The target is a DUF1640 domain-containing protein from the Terrabacteria group.

Target sequence: MEEAQAKLIAEQLGRMQDMFKARLDAIEERLKHHTDLDAERTAAIRADLADLKSTVDKNDASLRKITDDHEQRLRSATDGVTTFKTWSGLASGGSSIMAIVAFIKSFIGG

Starting binder sequence: MSEEKRKLLDKSIKYLNVQIKIASRIKKKLKEAGFDDLAEEINDLIGMLKAQVKFAEEEKKKS

All structures and effects on binding described here are computed rather than measured, and they may be mistaken.

The first design carries L16→Y/R25→K/E41→Y. In the starting binder, L16 grazes target Q17 and N59, R25 forms a salt bridge with target D48, and E41 pairs with target R23 and R30 beside I27. The variant is a poorer predicted binder, with no reliable placement on the target. Tyrosine cannot replace the charge of E41, which may matter, but the three mutations cannot be separated.

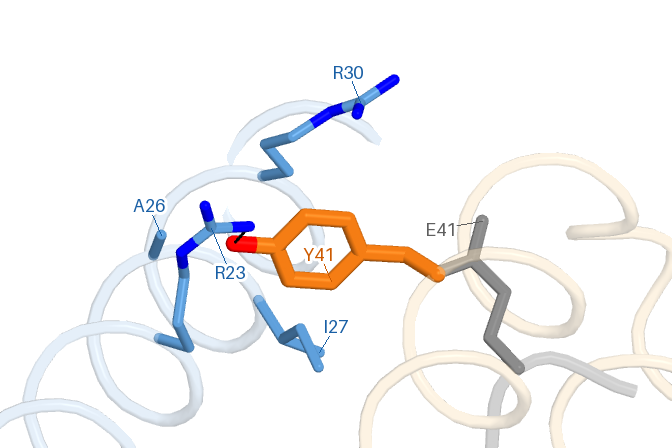
Binder E41→Y near target R23, I27 and R30, with the old side chain gray, the new one orange and target residues blue. Here and below, any dashes link polar atoms that lie close in one sampled model; a bond that most other predictions lack is treated as absent in the text.

Y15→S/E41→D, also made on the starting binder, shortens the first-helix tyrosine lying against target K58 and N59 and the second-helix glutamate between the arginines. Predicted binding is about the same, and neither mutation is kept. S15 still meets target N59, while D41 retains the salt bridge to target R30 but loses R23. A shorter acid apparently suffices here.

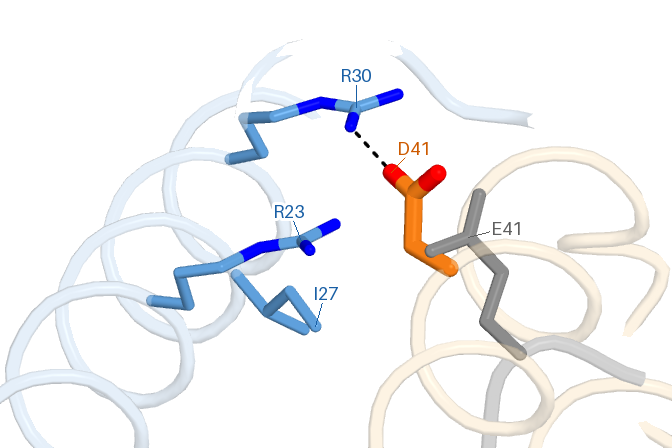
Binder E41→D with target R23, I27 and R30.

I26→F/L45→T alters one hydrophobic residue on each binder helix. I26 rests against target D48, L49 and L52, and L45 against target F20, R23 and L24. The pair is predicted to weaken binding, and the complex is too uncertain to show contacts. A rigid ring may crowd the first site, or the small, polar threonine may underfill the second.

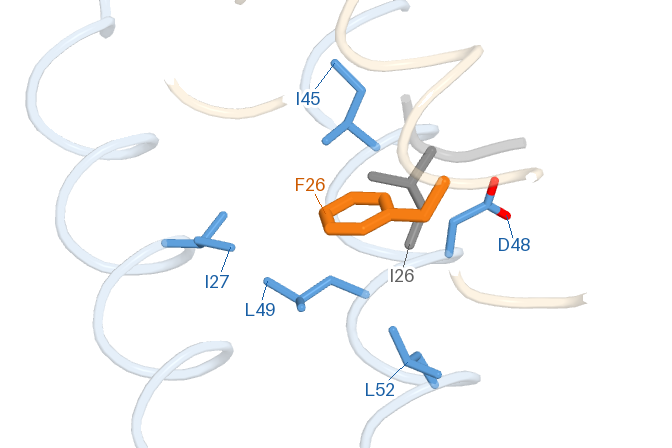
Binder I26→F among target I27, I45, D48, L49 and L52.

In E4→Y/L49→F, binder E4 has no lasting contact with the target, while binder L49 leans on target F20. This design is a better predicted binder and becomes the best design so far. Y4 lies against target A6, K7, I66, T67 and H70 and hydrogen-bonds to T67, while F49 stays with target F20. Tyrosine suits such a mixed patch, offering a ring for nonpolar surfaces and a hydroxyl for a polar partner, although F49 may share the credit.

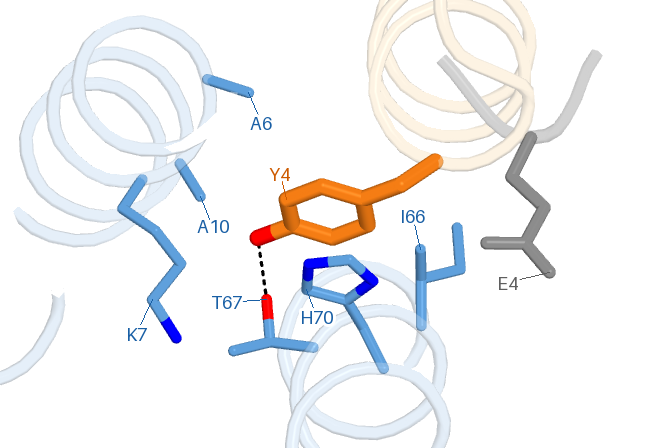
Binder E4→Y with target A6, K7, I66, T67 and H70.

L38→D/E59→K changes two second-helix residues: L38, which touches target R30 and L31, and E59, which touches target I9. The mutations are predicted to be tolerated but bring no gain and are dropped. D38 meets target I27 and takes over the salt bridge to R30 from binder D37, so one ion pair seems merely to replace another. K59 still reaches target I9, suggesting that this contact depends little on charge.

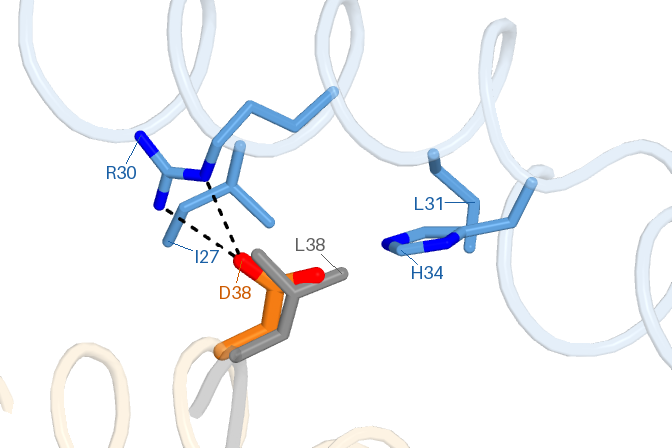
Binder L38→D near target I27, R30, L31 and H34.

Y4→V/E41→K replaces the tyrosine bonded to target T67 and the glutamate paired with target R23 and R30. The modelled interaction gets weaker. V4 retains only target H70 from the tyrosine's patch, and K41 puts a positive charge beside target R30. Lost packing and electrostatic repulsion are both plausible causes.

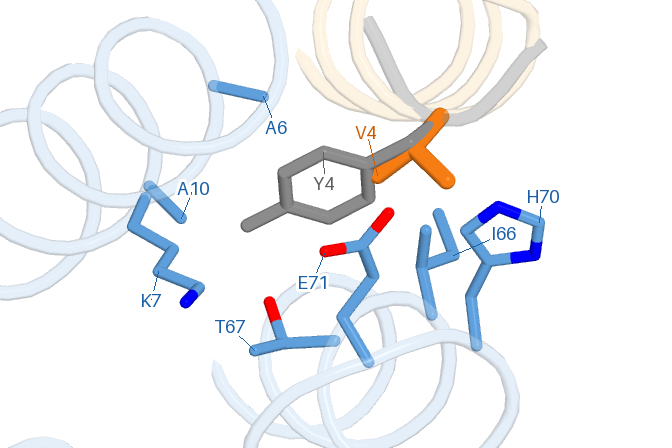
Binder Y4→V with target A6, K7, I66, T67 and H70.

L9→Y/D44→Q concerns two peripheral binder residues, L9 brushing target I9 and D44 brushing target R23. The result is a poorer predicted binder. Y9 settles against target I9 and Q44 hydrogen-bonds to target R23, but binder L8 shifts from target I9 and L13 toward I66. Removing an acid near arginine may cost something, though the contacts offer no clear explanation.

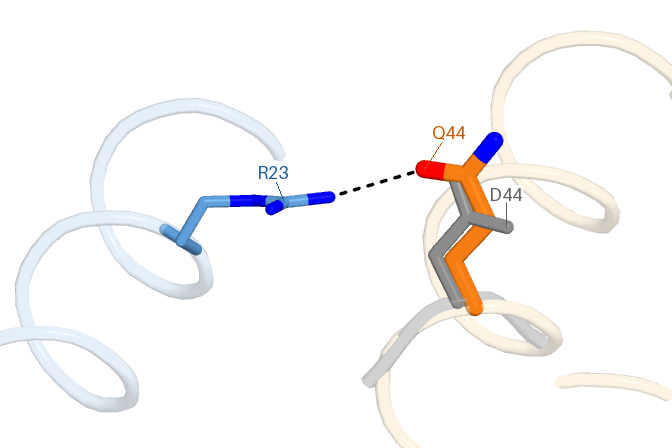
Binder D44→Q beside target R23.

Next comes V18→T/F35→L. Binder V18 touches target T55, and F35, in the loop between the binder's helices, touches target L31, H34 and L37. The pair is predicted to strengthen binding greatly, making this the best design so far. T18 keeps target T55, L35 keeps target H34 and L37, and binder F49 now also reaches target L52. A smaller loop residue might let the helices seat better, but these modest changes do not account for so large a gain.

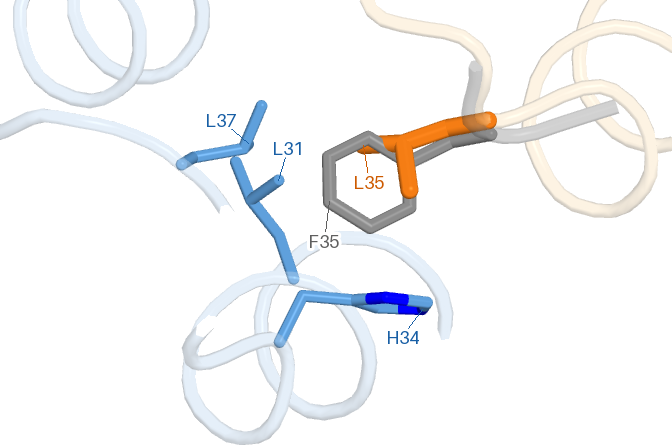
Binder F35→L with target L31, H34 and L37.

Y15→A/D44→E removes the ring lying along target K58, N59 and S62 and lengthens the acid near target R23. The combination is predicted to be damaging. E44 gains a salt bridge to R23, but A15 meets only target N59, and binder T18 loses target T55. Reduced packing may contribute, yet serine at binder position 15 was tolerated in an earlier design, so the ring is not always needed.

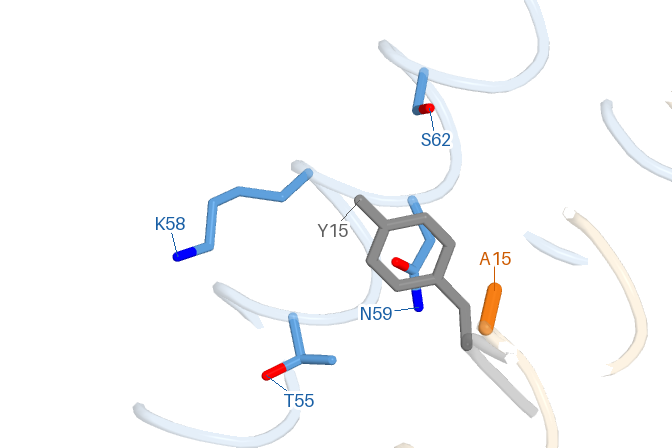
Binder Y15→A near target T55, K58, N59 and S62.

In K11→T/D44→E/K54→R, the original binder residues are K11 against target I66, D44 at the edge of target R23, and K54 against target F107. Predicted binding hardly changes, and the design is set aside. T11 keeps I66, E44 again pairs with R23, and R54 has no stable partner. The extra salt bridge brings no net benefit, perhaps because exposed ion pairs compete with water. Its tolerance here also casts suspicion on A15 in the previous design.

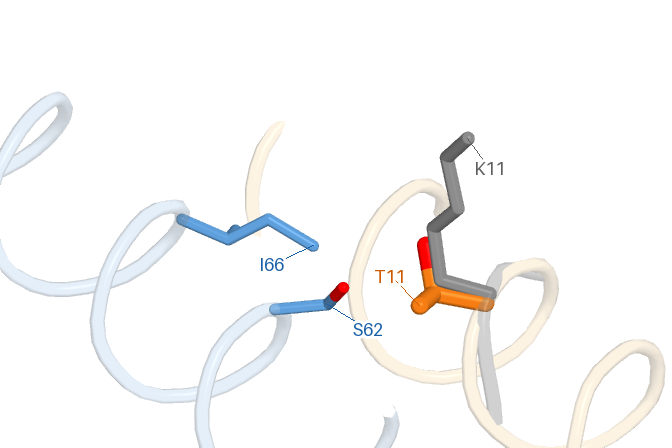
Binder K11→T with target S62 and I66.

L16→I/M48→N/F49→M involves binder L16, loosely adjoining target Q17, F20 and N59; M48, against target M19 and F20; and F49, against target F20 and L52. The modelled interaction gets much weaker. I16 remains peripheral, N48 only skims its surroundings, and M49 holds target F20 but loses L52. The likely cost is poorer hydrophobic cover around F20, where a short polar amide is an ill-suited substitute for methionine.

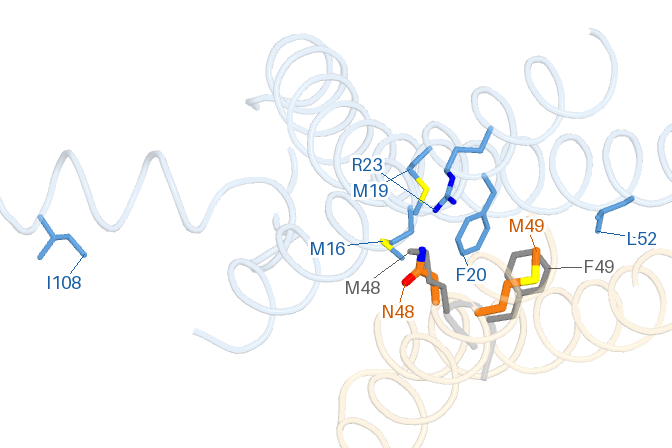
Binder M48→N/F49→M with target M16, M19, F20, R23 and L52.

K5→V/K54→R changes the binder lysines that touch target A6 and F107, respectively. This is a far poorer predicted binder. V5 still meets A6 and R54 again lacks a partner, but binder Y4 loses target T67, hydrogen bond included, and binder K7 loses target I66. Since K54→R was tolerated in other company, V5 is the likelier cause. Its branched side chain is less favorable in a helix and may unsettle the segment that presents Y4.

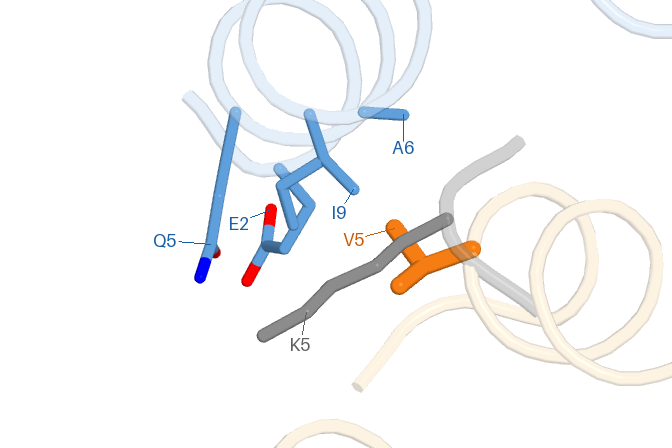
Binder K5→V near target E2, Q5, A6 and I9.

L16→G/E58→D trims binder L16, at the fringe of target Q17, F20 and N59, and binder E58, which has no regular partner. The change is predicted to be neutral and is not retained. Neither new residue engages the target consistently, and nearby contacts merely rearrange. Both side chains appear to contribute little to recognition.

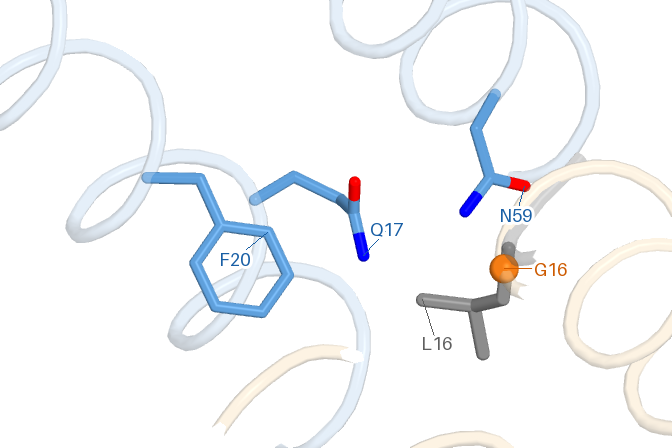
Binder L16→G near target Q17, F20 and N59.

In M1→S/L30→F/I42→M, binder M1 grazes target E2, L30 rests on target I45, and I42 on target I27. The set is predicted to be advantageous and becomes the best design so far. F30 spans both target I27 and I45, M42 keeps I27, and S1 remains marginal. The larger ring plausibly fills the nonpolar space between the target's helices more completely, though its effect is not isolated.

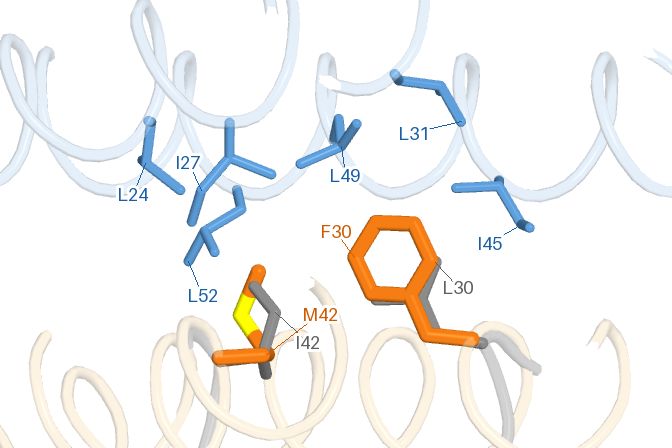
Binder L30→F/I42→M among target L24, I27, L31, I45 and L49.

I22→V/F30→W/L35→F alters binder I22, against target D51 and L52; F30, between target I27 and I45; and L35, beside target H34. Together they are predicted to weaken binding. V22 loses D51. W30 additionally reaches target D48 and L49, hydrogen-bonding to D48, and F35 shifts to target L37, R41 and I45. These added contacts bring no net reward, possibly because neighboring bulky rings disturb the fit or because valine covers too little.

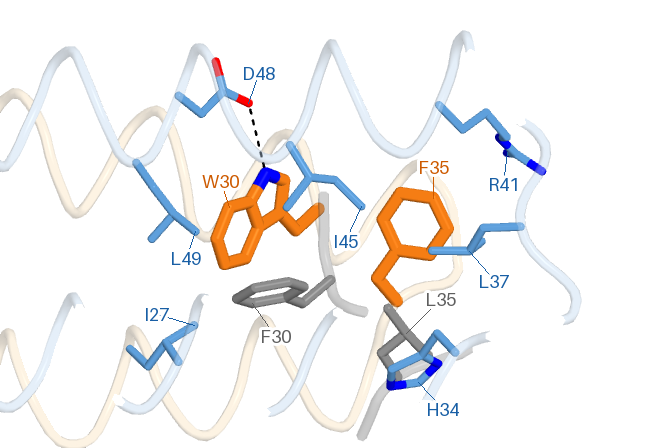
Binder F30→W/L35→F with target I27, H34, L37, R41, I45 and D48.

F30→R/L35→Y revisits the binder's ring between target I27 and I45 and its loop leucine beside target H34. The design is a much poorer predicted binder, and no trustworthy bound arrangement emerges. Placing arginine's charge between isoleucines would probably be costly, and tyrosine returns a large ring to the loop.

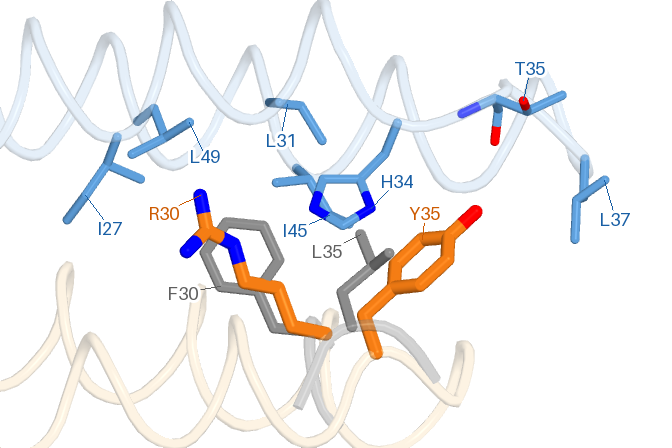
Binder F30→R/L35→Y, overlaid on the earlier design's pose, with target I27, L31, H34, L37 and I45.

Y4→W/T18→H enlarges binder Y4, which contacts target A6, I66, T67 and H70, and binder T18, which contacts target T55. The modelled interaction weakens. H18 keeps T55, while W4 stays with A6 and hydrogen-bonds to H70 but gives up I66 and T67. As with valine, the loss suggests that tyrosine's shape and hydroxyl suit this patch, although neither replacement was made alone.

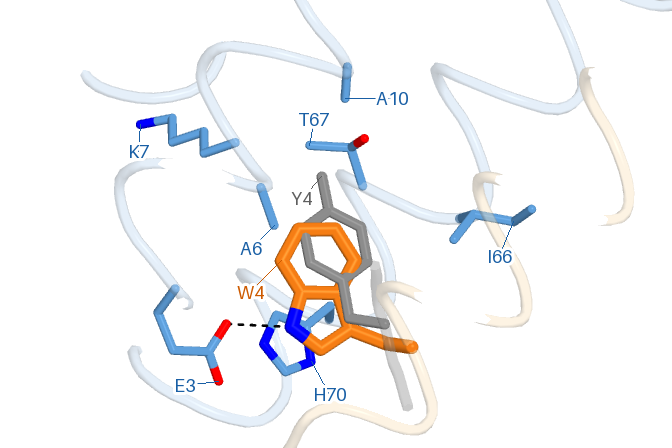
Binder Y4→W with target A6, I66, T67 and H70.

In Q19→R/F30→N, binder Q19 lies against target L52, T55 and V56 and hydrogen-bonds to target N59, while F30 bridges target I27 and I45. The pair is predicted to be severely damaging. R19 keeps L52 and V56 but loses T55 and the hydrogen bond, and N30 only brushes I45. A charge against nonpolar residues and a vacated hydrophobic site could each explain the decline.

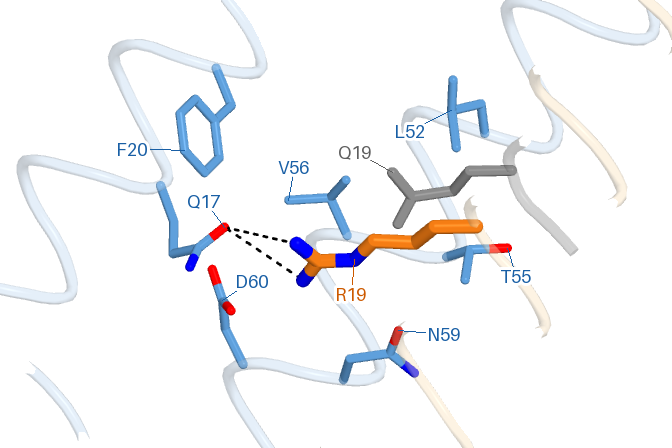
Binder Q19→R with target L52, T55, V56 and N59.

The best design overall carries M1→S/E4→Y/V18→T/L30→F/F35→L/I42→M/L49→F. It is a far better predicted binder than the start, and its interface is modelled with confidence.

Final binder sequence: SSEYKRKLLDKSIKYLNTQIKIASRIKKKFKEAGLDDLAEEMNDLIGMFKAQVKFAEEEKKKS

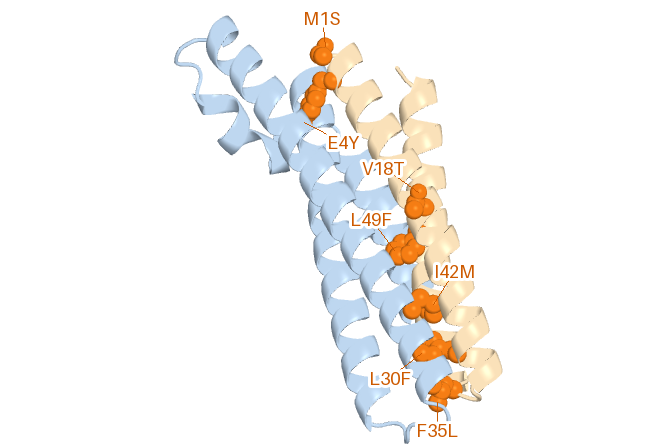
The final complex, with the target pale blue, the binder pale orange and side chains that differ from the start as orange spheres.

For this target, the predictions favor two helices presenting a long, closely fitted hydrophobic face. Binder I22 and I26 cover the region around target L52, F30 and M42 meet target I27, and L45, M48 and F49 surround target F20. At one end, binder position 4 does best with tyrosine reaching target T67, supported by K5. At the other, the favored designs have leucine at loop position 35, together with threonine at 18. Polar residues complete the fit: binder Q19 bonds to target N59, R25 and K29 pair with target D48, and an acid at position 41 faces target R30. Binder positions 11, 38, 58 and 59 appear more forgiving, and 16 can shrink to glycine.

Because the mutations come in groups, the individual preferences are inferences. The predictions argue against polar or charged residues at binder positions 30, 45 and 48, positive charge at 19 or 41, valine at 5, and extra bulk at 4, 26 or 35. They favor matching the size and polarity of each site over simply adding hydrogen bonds or salt bridges.